The target is a nucleotidyltransferase domain-containing protein.

Target sequence: MSATDDILDEVVRRIADQVHPRRVILFGSAARGQQHRDSDFDLLVVMPDGTHRRRTAQYLYAHLGSDRPPVDLVVATETDIELHGDTPGYIYRAALREGKELHAA

Starting nanobody, numbered sequentially rather than by an antibody scheme: QVQLAESGGGLVQPGGSLRLSCSASGGTYTIRYNGWYRQAPGKQRELVASIDTSGGIRTNYADSVKGRFTISRDNVEKRVYLEMNNLKPEDTAVYYCNARRVFSSYWGQGTQVTVSS

Predicted starting complex, target first:
């Protein structure tokens, strides 16, 4: 399990250094304690308002490296979270309710 | 890997003060919980104070230290402090800092605090 924590820490370090997010939240099976060594990591990356969500995700996928297990990125702005963080059916709600906050700036 | 090192322990008279420090090195980007624990001879290790920064800042204190001890965290230097005031002989113990990532917990080697006249 410490190897998983090392992987998450390095991924968060790279995200933080490259795009300077407000928050990074682990959700999905890993946050529920159900992850396996080959499992994807589901990450919600909360960015300042004005951020292009899709371009930021594409940038991160291109620059996080291939020396780690796959991550699934959801990029949101602070306003997205304010408006939709508690909206049923949005992935933000599940991530905020069940997730583990890995990073906050 | 995270490595923790405590400092600031020592001998102090009752009513005195000490400030413990815990430095962390290694992968610290995902540490969201820090704690100070203590263990006196013949007793189990007990929580003294904790700070959890998941979803906001939340501190917790053992009843025996409330109002006398304060935990704080310096996010820039990656240091955690325990300010201990109005120390009593029953505070005598080895104090350990603890840090937690999502799946792992890390401990320092401990620092001795002795409160004696």
């Amino acid at each position: 399990m410490s190897a998983t924590d090392d992987i998450l820490d390095e991924v968060v370090r790279r995200i933080a250094d490259q795009v300077h997010p407000r928050r990074v939240i682990l959700f999905g099976s890993a946050a529920r304690g159900q992850q396996h060594r080959d499992s994807d990591f589901d990450l919600l990356v909360v960015m300042p308002d004005g951020t292009h969500r899709r371009r930021t995700a594409q940038y991160l996928y291109a620059h996080l490296g291939s020396d780690r297990p796959p991550v699934d990125l959801v990029v949101a702005t602070e306003t997205d979270i304010e408006l939709h963080g508690d909206t049923p059916g949005y992935i933000y709600r599940a991530a905020l309710r069940e997730g583990k906050e890995l990073h906050a700036a | 890997q995270v490595q923790l090192a405590e400092s600031g322990g020592g001998l102090v008279q009752p009513g005195g003060s000490l400030r413990l420090s815990c430095s962390a090195s290694g992968g610290t980007y995902t540490i969201r919980y820090n704690g100070w624990y203590r263990q006196a001879p013949g007793k189990q290790r007990e929580l003294v104070a904790s700070i959890d920064t998941s979803g906001g800042i939340r501190t917790n204190y053992a009843d025996s230290v409330k109002g006398r001890f304060t935990i704080s965290r310096d996010n820039v230097e990656k240091r955690v402090y325990l300010e201990m005031n109005n120390l009593k002989p029953e505070d005598t113990a080895v104090y350990y800092c603890n840090a937690r990532r999502v799946f792992s917990s890390y401990w320092g080697q401990g620092t001795q605090v002795t409160v004696s006249s």

All structures and binding outcomes here are computed, and none has been tested by experiment.

The first variant, R32K in CDR1, is predicted to bind about as well as the starting design. The arginine lies against target E101 and L102. Lysine keeps the L102 contact and hydrogen bonds to that residue's backbone, but it leaves E101, and binder T28 loses its backbone hydrogen bond to target D9. The gains and losses seem to cancel, and the starting design remains the parent sequence.

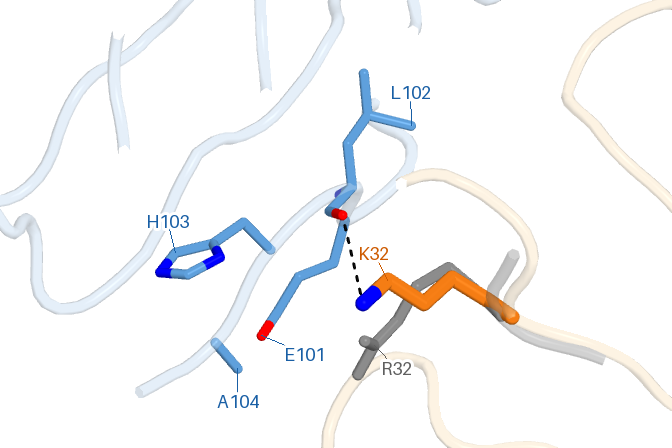
R32K beside target E101, L102 and H103, with the old side chain in gray, the new one in orange and target residues in blue. Dashes in these pictures mark polar contacts in a single prediction; the text counts only contacts that most of the models share.

Y29W+F103Y is predicted to bind far worse. In the parent sequence, Y29 of CDR1 rests on target R13 and A16, while F103 of CDR3 sits against target M1, T4 and D5. Both mutations preserve aromatic character, yet the variant cannot be placed reliably on the target. The larger indole or the added hydroxyl may fit poorly, but their effects cannot be separated.

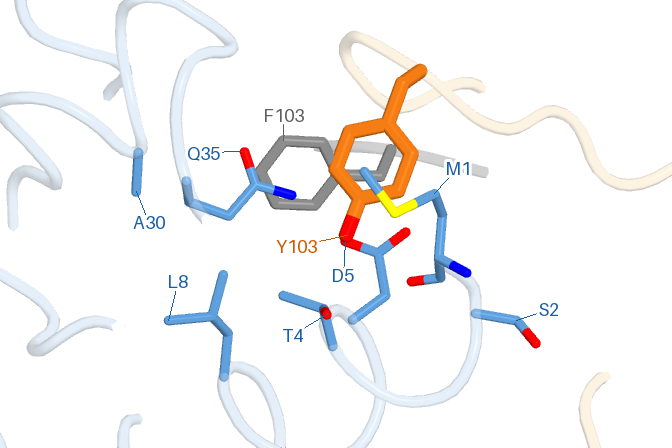
F103Y superimposed on the parent pose, near target M1, T4, D5 and Q35.

With T30G+S104F, predicted binding is also much worse, and again no dependable pose emerges. Binder T30 in CDR1 normally hydrogen bonds to target D9 and touches V12 and L102, while binder S104 in CDR3 bonds to target D5 through both backbone and side chain. Each mutation removes a hydroxyl that partners an aspartate, a plausible cost in either loop.

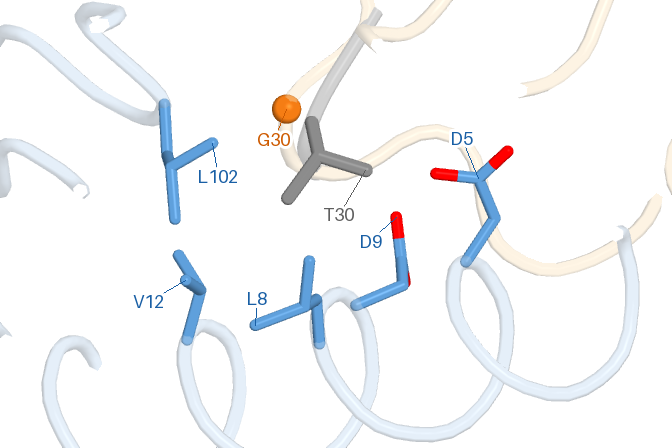
T30G overlaid on the parent pose, with target D9, V12 and L102.

R32Y is predicted to bind better and becomes the parent sequence. Where arginine lay on target E101 and L102, tyrosine lies on K100, whose long aliphatic stem suits an aromatic ring. Binder T53 gains a backbone-to-backbone hydrogen bond with target E101, and binder Y29 and T30 settle against target D9 and L8, respectively. These gains apparently outweigh the lost hydrogen bonds from binder Q1 to target D6 and from the T30 side chain to D9, along with Y29's contact with target A16.

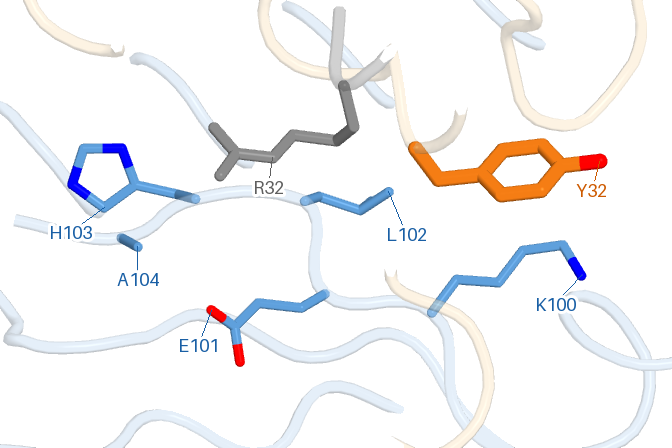
R32Y alongside the target segment from K100 to A104.

S54V+Y106H gives better predicted binding too, so both mutations are carried forward. In CDR2, serine's hydrogen bond to target K100 gives way to valine packing on the same lysine. In CDR3, Y106 only grazes target S2, and histidine finds no lasting partner. Elsewhere, binder V102 picks up target L102, and binder F103 reaches target F41. This variant alone cannot tell us which mutation helps.

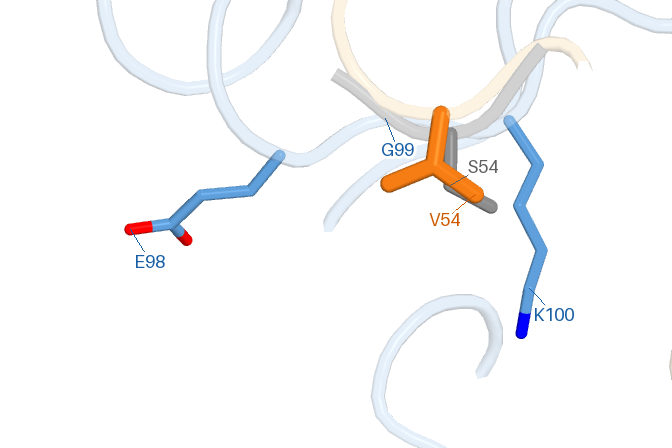
S54V next to target E98, G99 and K100.

The Y29S variant is predicted to bind worse. Tyrosine now spans target D9, V12, R13 and H103, bridging a helix and a strand. Serine keeps the backbone hydrogen bond to D9 and also bonds to it through its hydroxyl, but falls short of R13 and H103. The ring's reach seems to be worth more than the added polar contact.

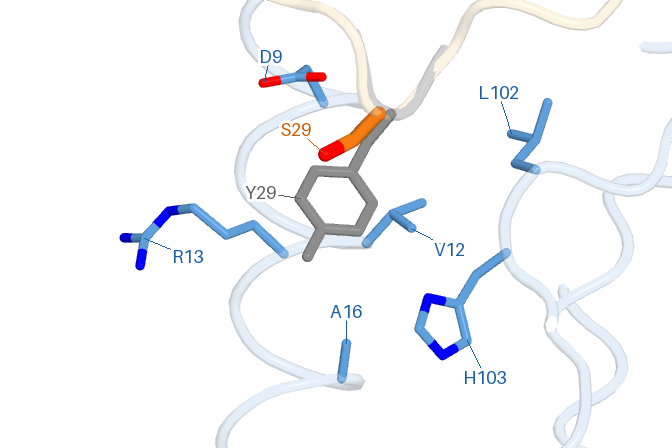
Y29S among target D9, V12, R13 and H103.

R101S makes predicted binding far worse. This CDR3 arginine forms a salt bridge with target D6, leans on D5 and hydrogen bonds to the D5 backbone. Serine has neither the charge nor the length for that job, and the variant has no trustworthy pose, which suggests that the arginine anchors the loop on this acidic helix.

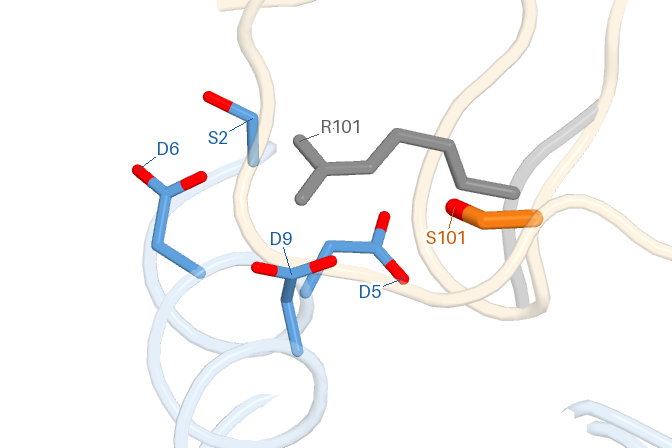
R101S placed on the parent pose, facing target D5, D6 and D9.

G27S+S104K is predicted to bind much worse. G27 in CDR1 just brushes target D9, and serine there holds no steady contact. Binder K104 retains the backbone bond to target D5 and touches S2, but the side-chain bond to D5 is gone despite the complementary charge. The nanobody shifts, and its T28 and Y29 lose their backbone bonds to D9. Either mutation could be responsible.

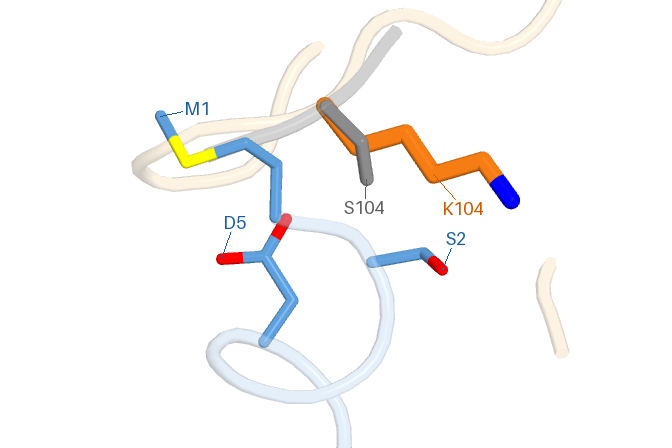
S104K with target M1, S2 and D5.

For G55Y in CDR2, the prediction is worse binding. The glycine makes a main-chain hydrogen bond with the backbone of target G99. Tyrosine gives that up to lie against target R97, while binder V54 loses target K100 and binder F103 loses target F41. Glycine probably allows a close approach or a backbone conformation that a side chain hinders.

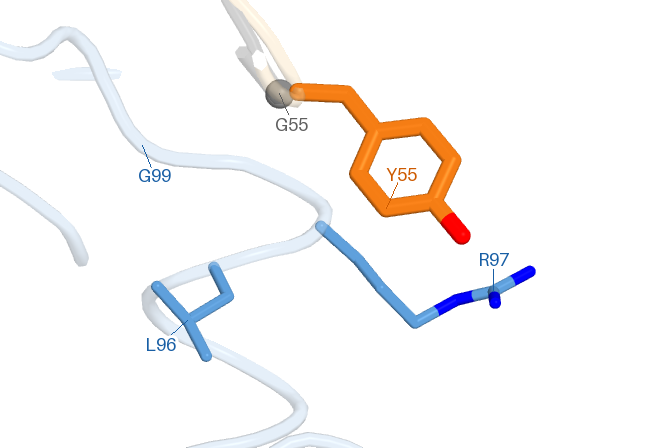
G55Y near target L96, R97 and G99.

Y29Q+S104F is predicted to bind far worse than the parent sequence. Glutamine stays on target D9 and V12 and bonds to the backbone of target L102, but abandons R13 and H103. Phenylalanine meets target M1 and keeps the backbone bond to D5, yet has no hydroxyl to offer the carboxylate. Both losses echo earlier variants, and both may contribute.

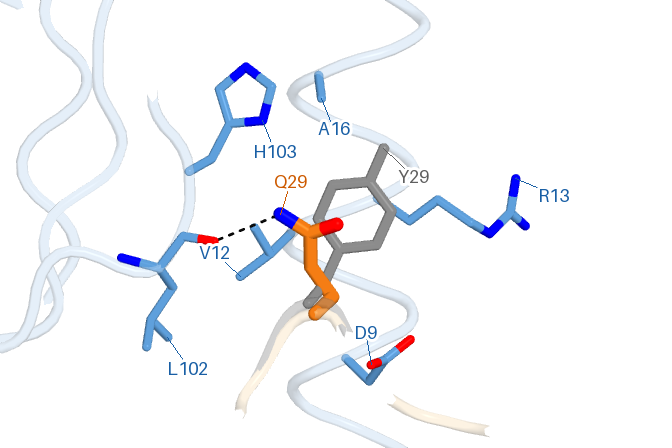
Y29Q surrounded by target D9, V12, R13, L102 and H103.

Predicted binding is worse for Y29L+V54L. Binder L29 covers target D9, V12 and R13 as tyrosine does, missing only H103, and binder L54 rests on target K100 much as valine does. The missing histidine contact is the visible difference, although the extra bulk at position 54 could also matter.

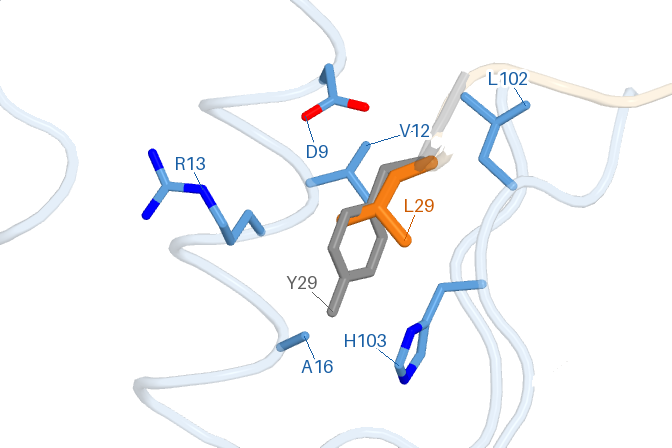
Y29L shown with target D9, V12, R13 and H103.

V54S, which restores the original serine, is predicted to bind better and gives the new parent sequence. Valine packs against target K100, whereas serine now only skims G99 and K100, so the local contacts do not explain the gain. Farther off, binder T30 meets target D5, framework N75 meets target A104, and framework K78 hydrogen bonds to target H103, though binder F103 leaves target F41. Perhaps the smaller residue lets the nanobody seat differently. The reversion also points to Y106H as the useful half of the earlier pair, despite its lack of a steady contact.

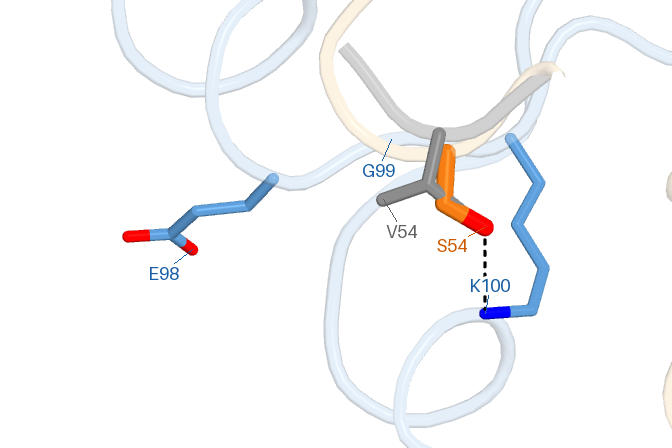
V54S beside target E98, G99 and K100.

Y29K is predicted to bind far worse. Tyrosine's broad contact with target D9, V12, R13 and H103 dwindles to a glancing touch on D9 and L102. Binder positions 28 and 29 lose their backbone bonds to D9, and framework K78 lets go of H103, although binder T30 gains hydrogen bonds to D9. Repulsion from target R13 may compound the loss of the ring.

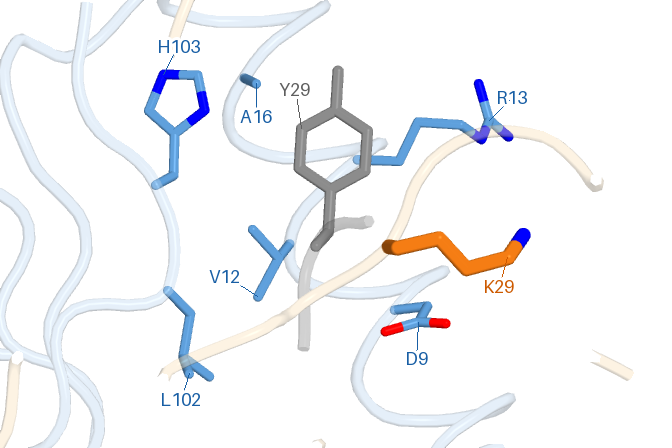
Y29K amid target D9, R13, L102 and H103.

The pair Y32K+F103W leads to much worse predicted binding. Lysine trades tyrosine's contact with target K100 for L102, and binder T53 loses its backbone pairing with target E101, undoing features that arrived with R32Y. Tryptophan reaches target L8, L26 and F41 while giving up M1 and G33. That added hydrophobic contact does not rescue the variant, though tryptophan's own effect is unknown.

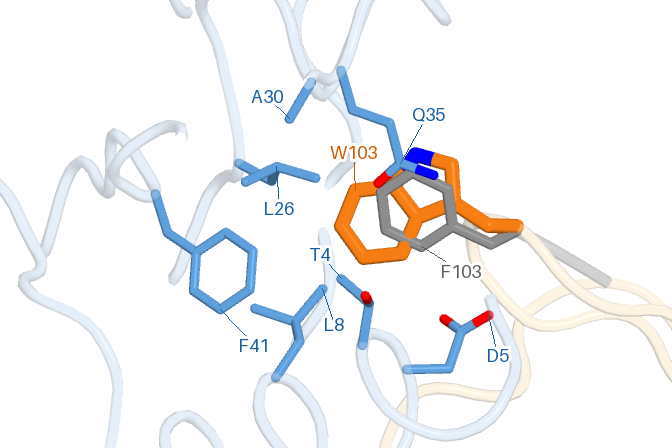
F103W among target T4, D5, L8, L26, A30, Q35 and F41.

G27L is predicted to bind worse. Leucine lies against target D6 and D9, where glycine hardly makes contact, but this puts a nonpolar group beside carboxylates that favor water or hydrogen bond donors. Binder T30 also comes off target D5, and the framework contacts with target H103 and A104 disappear. The local packing seems to come at the expense of the wider fit.

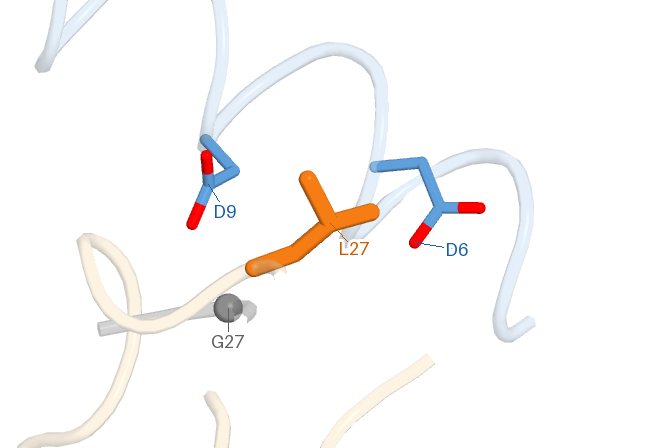
G27L next to target D6 and D9.

With G55Q, the nanobody is again predicted to bind worse. The glutamine side chain hydrogen bonds to the backbone of target R97 and G99, but glycine's main-chain bond to G99 is lost, as is the contact of binder N75 with target A104. A polar side chain thus fares like the aromatic one, supporting the idea that backbone approach is what counts here.

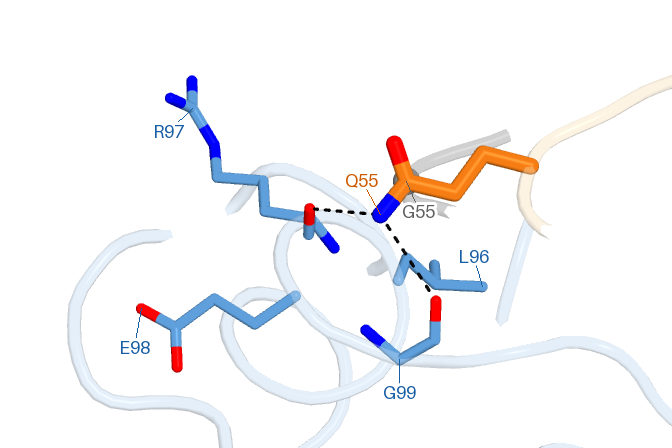
G55Q by target R97, E98 and G99.

Y32W+G55L is predicted to bind far worse. Tryptophan rests on target K100 as tyrosine does, while leucine exchanges the backbone bond with target G99 for contact with R97. Binder T30, K78 and V102 lose their contacts with target D5, H103 and L102, respectively. The other variants at position 55 make leucine a suspect, but tryptophan may add to the damage.

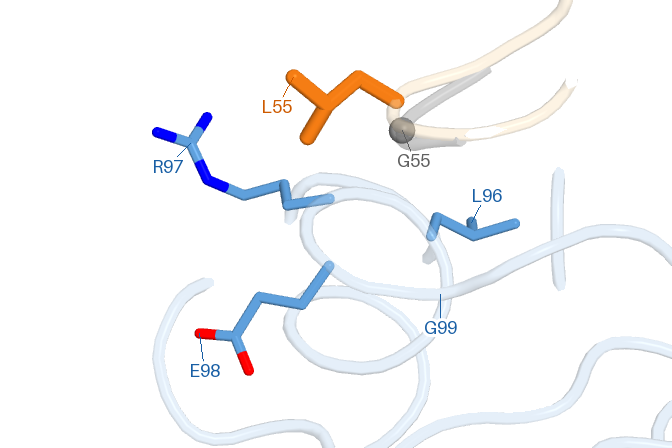
G55L with target L96, R97 and G99.

For Y29R+S104L, predicted binding is much worse, with no reliable pose to inspect. Arginine replaces the ring that lies on target V12, R13 and H103 and would bring a positive charge near R13. Leucine removes the hydroxyl that bonds to target D5. Either is a reasonable cause, given the earlier results at these positions.

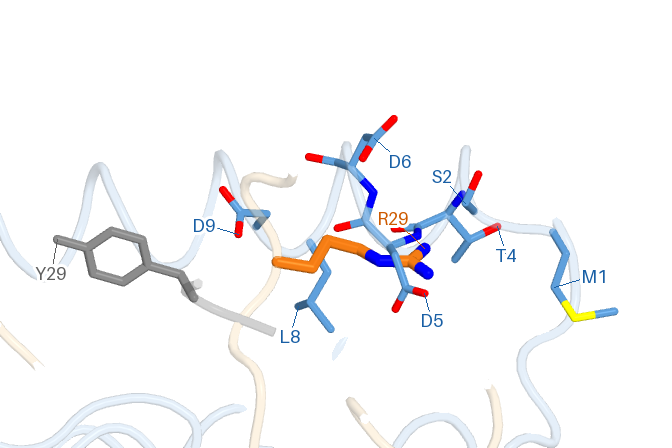
Y29R superimposed on the parent pose, with target residues including D5, D6, L8 and D9.

The best design overall is the starting nanobody with R32Y+Y106H, position 54 having returned to serine. It is predicted to bind far better than the start, and its interface is modeled with confidence.

Final sequence: QVQLAESGGGLVQPGGSLRLSCSASGGTYTIYYNGWYRQAPGKQRELVASIDTSGGIRTNYADSVKGRFTISRDNVEKRVYLEMNNLKPEDTAVYYCNARRVFSSHWGQGTQVTVSS

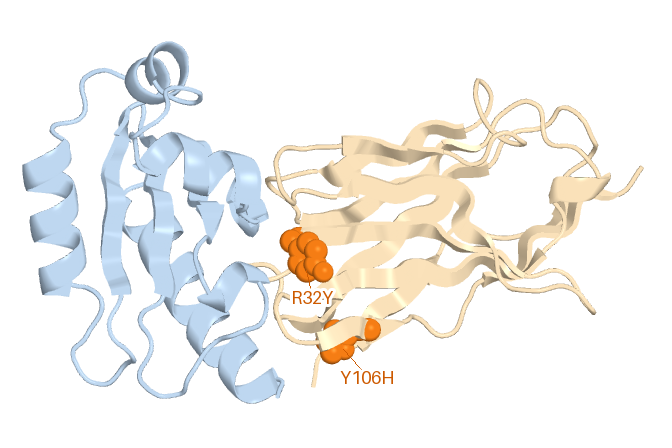
The whole final complex, with the target in pale blue, the binder in pale orange and the side chains introduced by R32Y+Y106H as orange spheres.

The predictions favor a binder that holds both the target's acidic N-terminal helix and its C-terminal strand. On the helix, CDR3 supplies a long, positive R101 for target D6, and the backbone of binder V102, F103 and S104 hydrogen bonds to target D5. Hydrophobic side chains suit this loop's tip, with V102 against target L8, L26 and L102, and F103 against target M1, T4, A30 and Q35. A small hydroxyl side chain appears best at binder position 104, although both 103 and 104 are only ever mutated alongside another position.

In CDR1, the backbone of T28 and Y29 holds target D9, and T30 nestles against the same helix. Tyrosine is favored at binder position 29, where it reaches across to target H103, and at 32, where it covers target K100. CDR2 pairs its backbone with the target's, T53 with E101 and G55 with G99, and does best with serine at 54 and glycine at 55. Framework N75 and K78 extend the interface to target A104 and H103. Histidine is preferred to tyrosine at binder position 106, for reasons the contacts leave open.

The predictions argue against shortening binder R101, putting a smaller or positively charged residue at 29, adding bulk at 27, 54 or 55, and probably replacing the serine at 104. On this target, a new side-chain contact seldom appears to repay the loss of the backbone hydrogen bonds that position the loops.